# Reading substitutions in a minibinder against a polyketide cyclase family protein

The target is Polyketide cyclase / dehydrase and lipid transport.

Target sequence: MTVMPTRVIHLSIERNWRDVYAFAKRPENMASWASGLAADLRAEGEDWIGDGGPVGTIRVRFAPDNDFGVIDHRVTLENGLSMDNALRIIPNGDGAEVLFTLLRQPGTDDAAHETDAAHVLKDLQSLKAIMERSASGRRPLPPIGGLLNDQENTDHR

Starting binder: SMTRAEILALLQVLLDRAKELERQIKDIEENGGGAGDQRYLKRLKAELQETRHQFRLALIAMVNVED

Folding the sequences together gives this model.
């Protein structure tokens, strides 16, 4: 029995956690911030299909919508190998805390694990920038991946 | 279908490409500002995201790889 090294990559976002969850959970938005997941996913039943380049087609199954900020998902390669990504959005005061639990993949070394951790942190920092830039501007998020309505929403300051 | 050696080579290529893209993005963010620069920056960032995505997938592919 083997337990691999683990990192919890996390940061705070100064935006209501439900807004962060609503944006981050949508696969079509993930191309704008999450490099660990395919840029252009297309729906196929309950799965999402993406182009993994050299490793072939990938299949992603997301946790259903929920009230707990869970965006856990499983990425499966054509050869059946898979990885579970534990991604959570939780309340932190009036804002959010985003947490990604990163397990070192068997067969990889510590340097690859640290590189993976650095990439995940950059992804979370991108999400933070997107979510905090829109809140400070009083306007809906730009239409990337179709998350929000256009800027004709006039009830925000 | 990929051997361990092929996956390790892919990981190195992807790491090198990501570093190059990061360097180009930083250069534009420090020195650019025009509309053409911003469109090019958006494309570079999209390619960087794709490169990092492939890196992570290659890490998955390393599990139980046999030659």
């Amino acid at each position: 029995m083997t337990v691999m090294p683990t990192r919890v990559i996390h940061l705070s976002i100064e935006r209501n956690w439900r807004d962060v969850y609503a944006f981050a959970k949508r696969p079509e938005n993930m191309a704008s911030w999450a490099s660990g997941l395919a840029a252009d996913l297309r729906a196929e039943g309950e799965d999402w299909i993406g182009d993994g380049g050299p490793v072939g087609t990938i299949r992603v199954r997301f946790a259903p919508d929920n009230d707990f900020g869970v965006i856990d998902h499983r990425v499966t390669l054509e050869n059946g190998l898979s990885m579970d990504n534990a991604l959570r959005i939780i309340p932190n005061g009036d804002g959010a805390e985003v947490l990604f639990t990163l397990l070192r993949q068997p067969g990889t070394d510590d340097a690859a694990h640290e590189t993976d951790a650095a990439h995940v942190l950059k992804d979370l920092q991108s999400l933070k920038a997107i979510m905090e830039r829109s809140a400070s501007g009083r306007r809906p998020l730009p239409p990337i991946g179709g998350l929000l309505n256009d800027q004709e929403n006039t009830d925000h300051r | 279908s990929m051997t361990r050696a092929e996956i390790l080579a892919l990981l190195q290529v992807l790491l090198d490409r990501a570093k190059e893209l990061e360097r180009q993005i930083k250069d534009i963010e420090e020195n650019g500002g025009g509309a053409g620069d911003q469109r090019y920056l958006k494309r570079l960032k999209a390619e960087l995201q794709e490169t990092r995505h492939q890196f992570r997938l290659a890490l998955i592919a390393m599990v139980n790889v046999e030659d």

All structures and binding effects here are model predictions, and experiments might show something different.

## Leu10Val/Leu59Met

Can the starting binder take a conservative substitution in each helix?

Result: The modelled interface deteriorates sharply. Originally, Leu10 touches target Pro54, and Leu59 meets target Thr108 and Asp116. The variant has no reliable placement, so neither substitution can be singled out.

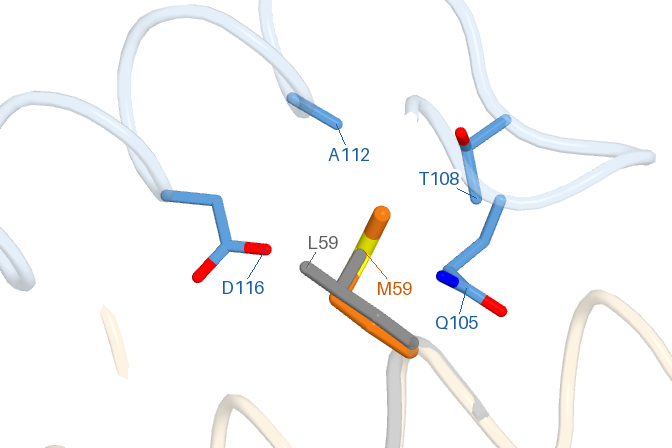
Leu59Met overlaid on the earlier pose, with the old side chain gray, the new one orange and target residues, including Thr108 and Asp116, blue. Here and below, any dashes link polar atoms that lie close in one sampled model; the text goes by what most predictions agree on, which may be fewer bonds.

## Phe55Asn/Arg56Leu

What if neighbors in helix 2 give up a ring and a charge?

Result: Predicted binding is far weaker, with no dependable pose. Phe55 had rested against target Thr115 and His119. Arg56 had made a salt bridge to target Asp116 and a hydrogen bond to Asn85, neither possible for leucine's side chain.

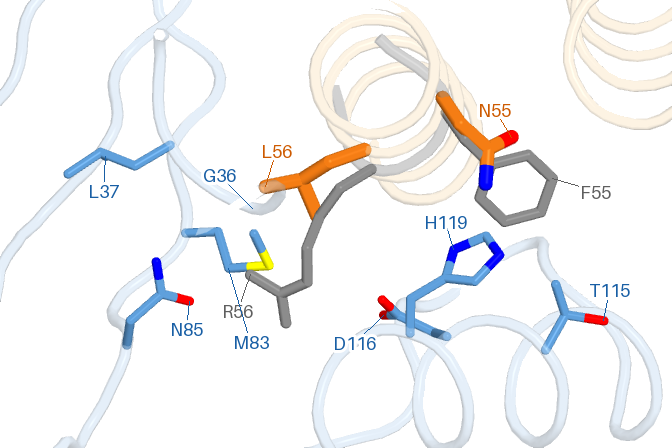
Phe55Asn/Arg56Leu overlaid on the earlier pose, near target Asn85, Asp116 and His119.

## Gln49Asp/Arg56Glu

Do two acidic side chains suit helix 2?

Result: The variant ranks far worse and cannot be placed confidently. Gln49 had hydrogen-bonded to the backbone of target Ala31. Glu56 would face target Asp116, plausibly turning attraction into repulsion.

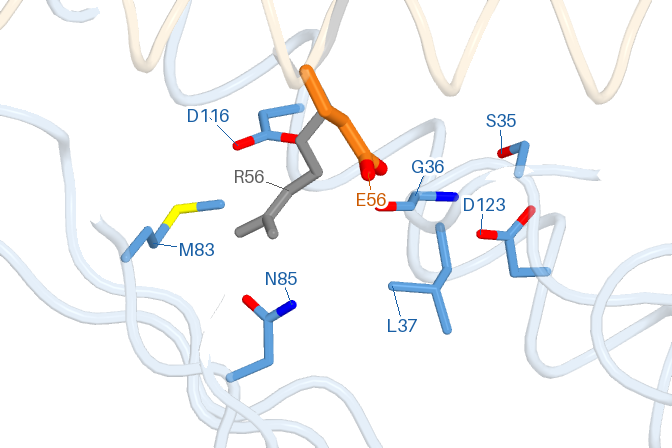
Arg56Glu overlaid on the earlier pose, near target Asn85 and Asp116.

## Arg52Ala/Phe55Tyr/Leu57Phe/Ile60Arg

How does a broader reworking of that helix fare?

Result: A much weaker binder is expected, its pose uncertain. Ile60 had nestled among target Val75, Leu77 and Met83, a hydrophobic patch probably unsuited to arginine, though the other substitutions may contribute.

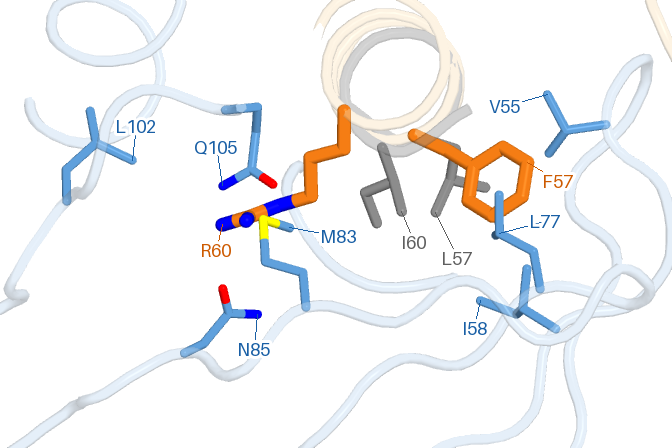
Leu57Phe/Ile60Arg overlaid on the earlier pose, near target Ile58, Leu77 and Met83.

## His53Gly

What happens when a side chain in helix 2 disappears?

Result: The modelled interface improves, making this the current lead. His53 had hydrogen-bonded to the backbone of target Leu37 and Ala38. Gly53 instead bonds backbone to backbone with target Ser35, suggesting that it lets this loop approach the helix.

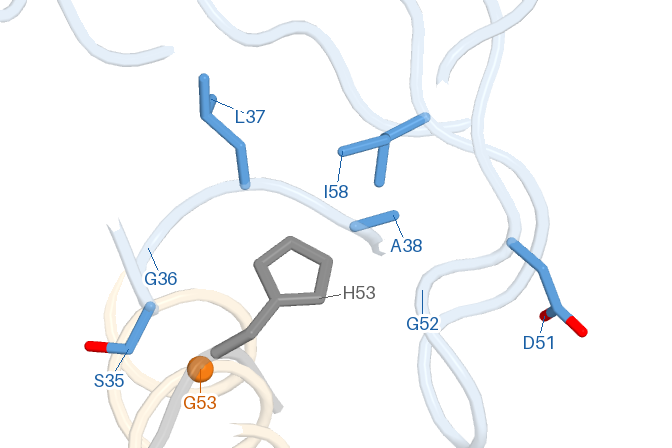
His53Gly beside target Ser35, Leu37 and Ala38.

## Leu15Phe

Is there room for a ring in helix 1?

Result: The substitution is expected to hurt greatly, and no convincing pose emerges. Leu15 only grazes target Thr115, so the contacts do not explain the loss.

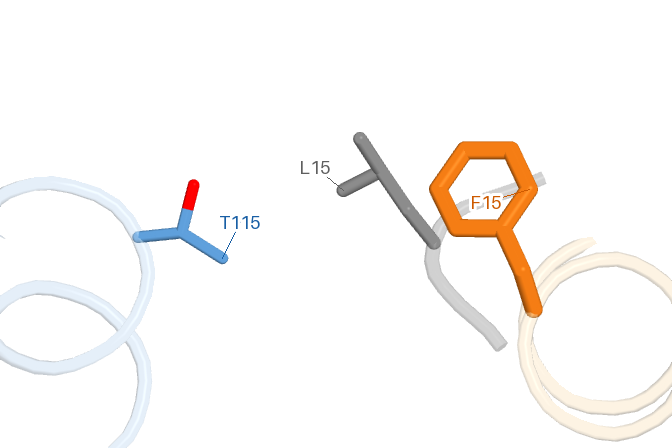
Leu15Phe near target Thr115.

## Gly53Tyr

How does tyrosine compare with the new glycine?

Result: It ranks worse. Tyr53 touches target Ser35 and Leu37, but the backbone hydrogen bond disappears, and binder Gln54 leaves target Pro54. Bulk here probably obstructs a close fit.

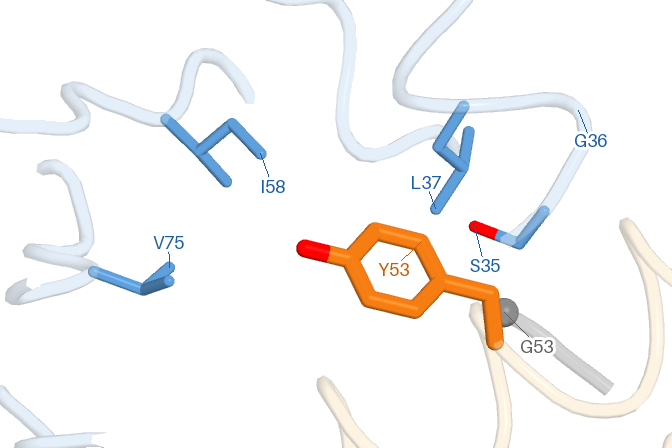
Gly53Tyr beside target Ser35 and Leu37.

## Gly53His/Glu66Lys

What if histidine returns while a charge in the binder's tail reverses?

Result: The variant is predicted to bind far more weakly and lacks a reliable pose. Histidine may disrupt the backbone bond to target Ser35. Glu66 had no stable target contact, but its replacement could also matter.

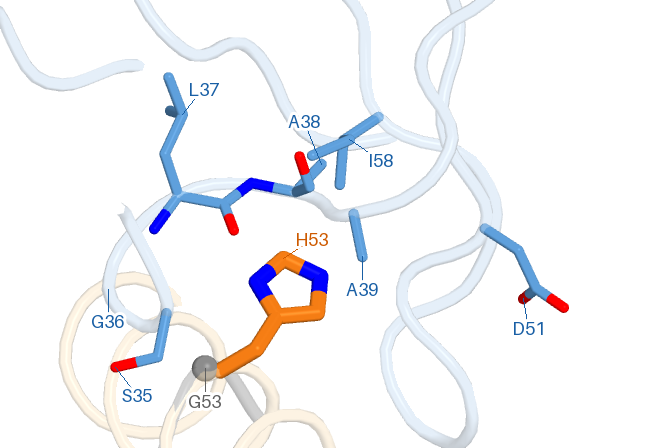
Gly53His beside target Ser35, Leu37 and Ala38.

## Leu10Ala/Glu66Leu

What comes of a smaller residue in helix 1 and a more hydrophobic tail?

Result: The modelled interface deteriorates greatly. Ala10 still touches target Pro54, and position 66 stays unengaged. Elsewhere, binder Arg4 loses its hydrogen bond to target Gly107, and binder Ile60 loses target Val75 and Leu81, suggesting a shifted fit.

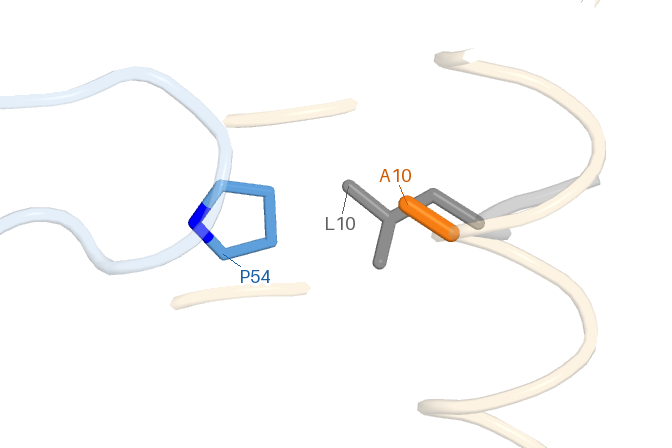
Leu10Ala beside target Pro54.

## Ile60Asn

Can a polar side chain of similar size replace isoleucine?

Result: Weaker binding is predicted. Ile60 contacts target Val75, Leu77, Leu81, Ser82 and Met83, whereas Asn60 keeps only Met83. An amide seems poorly matched to these largely nonpolar strand residues.

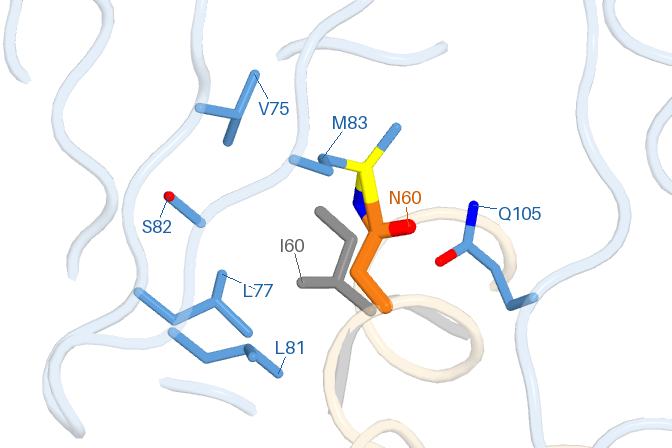
Ile60Asn among target Val75, Leu77, Leu81 and Met83.

## Leu15Arg/Arg56Lys/Leu57Asp/Val63Ser

What if three hydrophobic residues turn polar and lysine replaces arginine?

Result: The variant ranks far worse, with no trustworthy placement. Asp57 would put a charge where leucine met target Val55 and Ile58. Lys56 stays positive but may not reproduce arginine's links to both target Asn85 and Asp116.

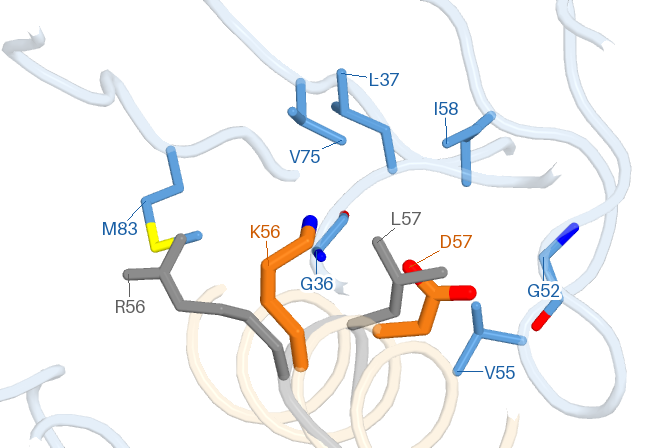
Arg56Lys/Leu57Asp overlaid on the earlier pose, near target Val55, Ile58 and Met83.

## Leu57Tyr/Ala61Lys

Do larger side chains suit the end of helix 2?

Result: Tighter binding is predicted, and both substitutions join the current lead. Tyr57 keeps leucine's contacts with target Val55 and Ile58, reaches Val75 and hydrogen-bonds to the Gly36 backbone. Where Ala61 hardly reached the target, Lys61 lies against its Val55 and Leu77, probably through the hydrocarbon part of the side chain. Either change could supply the gain.

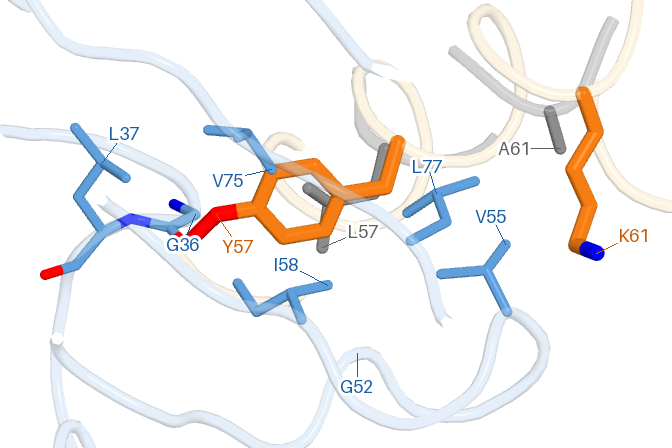
Leu57Tyr/Ala61Lys near target Gly36, Val55, Val75 and Leu77.

## Lys42Ile/Gln54Phe

What happens when two polar positions in helix 2 become hydrophobic?

Result: The pair is expected to help and is carried forward. Gln54 touched target Pro54, while Phe54 spreads across target Gly52, Gly53 and Pro54. Glycines leave backbone exposed for a flat ring to cover. Position 42 has no lasting contact either way, so phenylalanine is the likelier contributor, though it is not isolated.

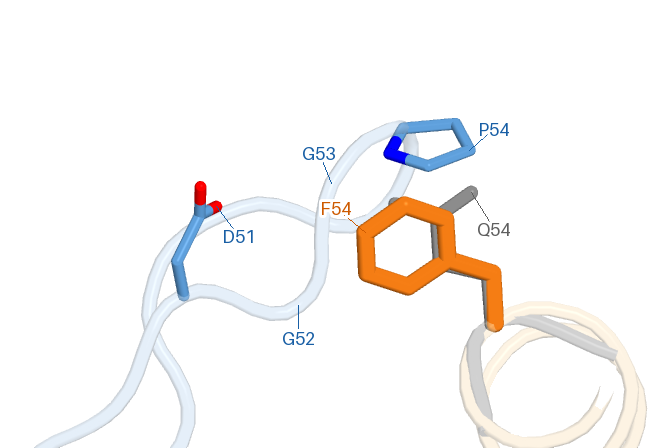
Gln54Phe beside target Gly52, Gly53 and Pro54.

## Phe54Gln/Met62Tyr

What if position 54 reverts and position 62 becomes aromatic?

Result: The modelled interface deteriorates severely, leaving no dependable pose. The ring covering target Gly52 through Pro54 is gone, as is the methionine against target Gly107 and Thr108. Either loss could matter.

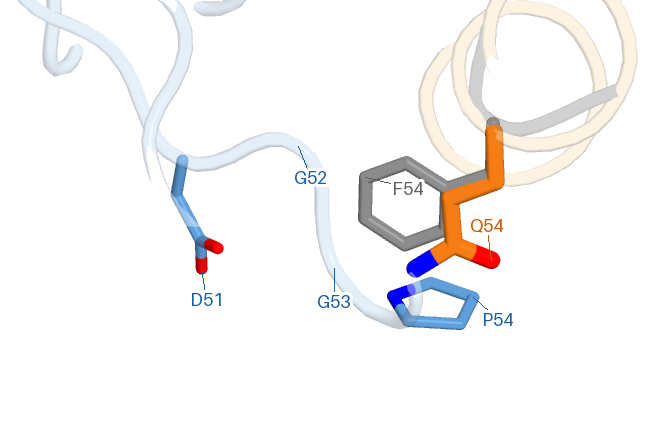
Phe54Gln overlaid on the earlier pose, near target Gly52, Gly53 and Pro54.

## Arg4Lys/Lys61Arg/Met62Ser/Val63Ile

How do three conservative substitutions fare alongside a shortened position 62?

Result: Together they rank far worse. Lys4 and Arg61 keep their predecessors' partners, and Ile63 moves from target Pro106 to Leu81 and Gln105. Ser62 merely brushes the target loop where methionine met Gly107 and Thr108, one plausible cause.

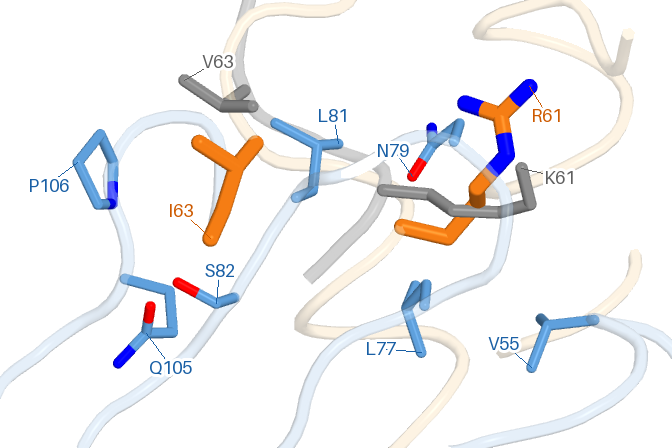
Lys61Arg/Val63Ile near target Val55, Leu77, Leu81 and Gln105.

## Leu59Arg/Ile60Met

Can longer, flexible side chains replace these branched ones?

Result: The variant is expected to be a far weaker binder, and its placement is unresolved. Leu59 had fitted against target Gln105, Thr108 and Asp116, and Ile60 against the hydrophobic strands. Shape may matter more here than another positive charge near target Asp116.

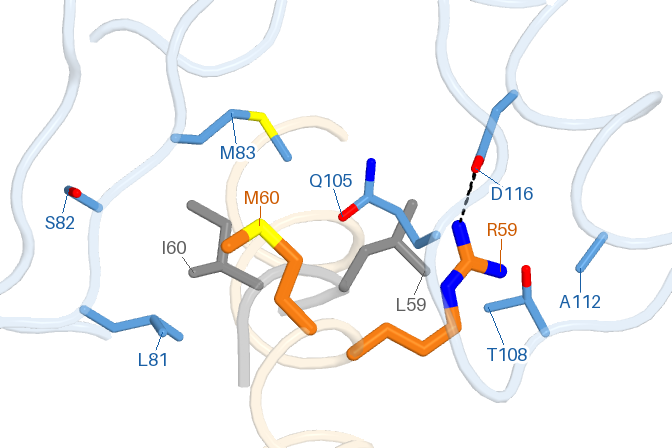
Leu59Arg/Ile60Met near target Met83, Gln105 and Asp116.

## Arg52Pro/Ala58Ser

What do proline and serine do within helix 2?

Result: They are expected to hurt badly, and no reliable pose remains. Arg52 had lain against target His119 and Lys122, while Ala58 only skimmed target Val55. Proline lacks a backbone hydrogen bond donor and may distort the helix.

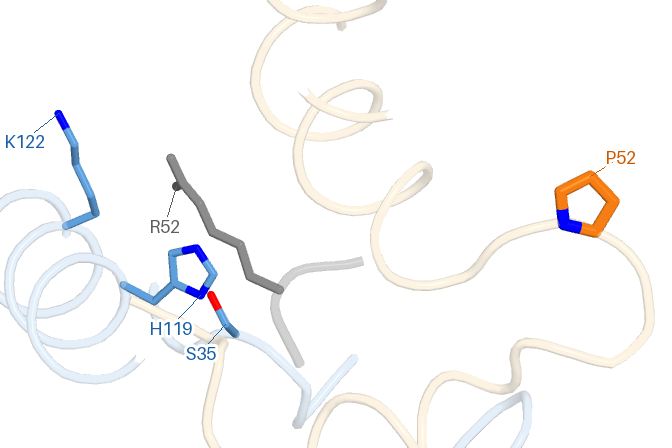
Arg52Pro overlaid on the earlier pose, near target His119 and Lys122.

## Leu15Ser/Arg56Phe/Leu59Ile/Ile60Val

Can a ring stand in for Arg56 while three aliphatic residues change?

Result: Predicted binding is much weaker. Phe56 touches target Met83, Asn85 and Asp116 but makes neither the salt bridge nor the hydrogen bond. Val60 loses target Leu81 and Ser82, Ile59 trades target Asp116 for Ala112, and Ser15 remains peripheral. The missing polar bonds probably contribute.

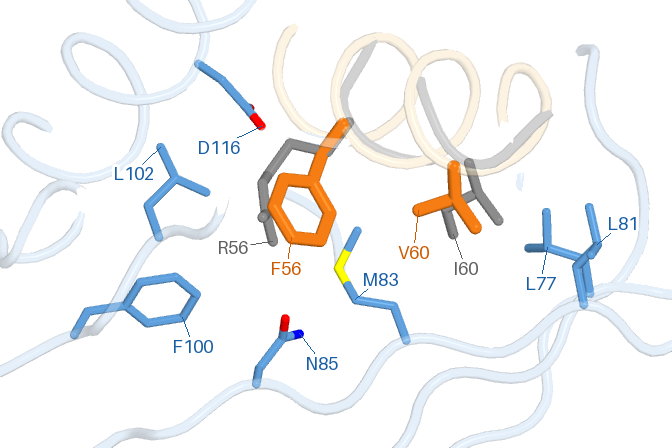
Arg56Phe/Ile60Val near target Leu77, Met83, Asn85 and Asp116.

## Ile42Lys/Glu47Asp/Gln49Arg/Lys61Leu

What follows from redistributing charge along helix 2?

Result: The variant ranks better and becomes the current lead. Arg49 keeps hydrogen bonds to the backbone of target Ala31 and Gly36, loses the one to Ala34 and adds contact with Ser32. Leu61 meets target Val55 and Leu77 as lysine did, perhaps suiting them better without a charge. Binder Val63 gains a backbone bond to target Pro106, while positions 42 and 47 make no steady contact. No single substitution can take the credit.

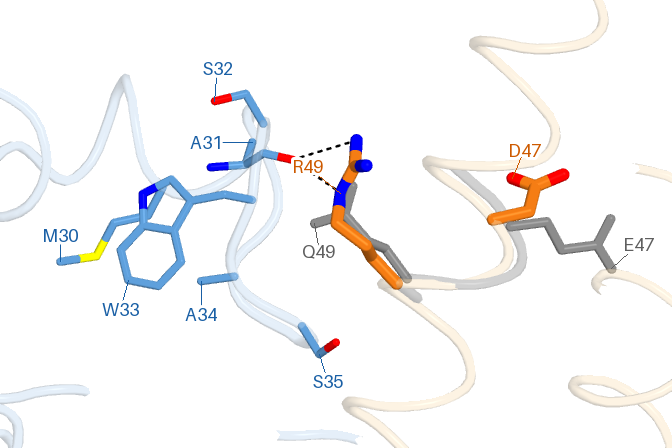
Glu47Asp/Gln49Arg with target Ala31, Ser32 and Trp33.

## Glu47Asp/Gln49Arg/His53Gly/Gln54Phe/Leu57Tyr/Ala61Leu

These six substitutions separate the best design overall from the start. It ranks far better than the starting binder, and its interface is predicted with confidence.

Final binder: SMTRAEILALLQVLLDRAKELERQIKDIEENGGGAGDQRYLKRLKADLRETRGFFRYALILMVNVED

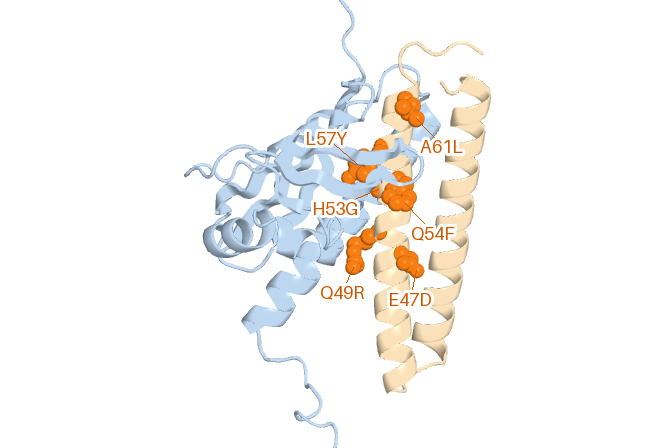
The final complex, with the target pale blue, the binder pale orange and side chains that differ from the start as orange spheres.

## What this target wants from a binder

The predictions favor an interface carried by helix 2, with Arg56 as a polar anchor to target Asp116 and Asn85. Every variant replacing it ranks far worse, although each also changes something else. Hydrophobic Ile60 and Leu61 suit the target's patch around Leu77, and Tyr57 combines packing with a hydrogen bond to the target backbone.

Glycine is the best residue tried at binder position 53, while the leading designs have an aromatic ring at 54 and a long polar side chain at 49. They retain Arg52 and Phe55 beside target His119, and Leu59, Met62 and Val63 along the target loop from Gln105 to Thr108. Arg4 and Leu10 add support from helix 1.

The predictions argue most directly against bulk at binder position 53, phenylalanine at 15 and a polar residue at 60. Combined substitutions also suggest avoiding acids at 56 or 57, a short side chain at 62 and proline within the binding helix.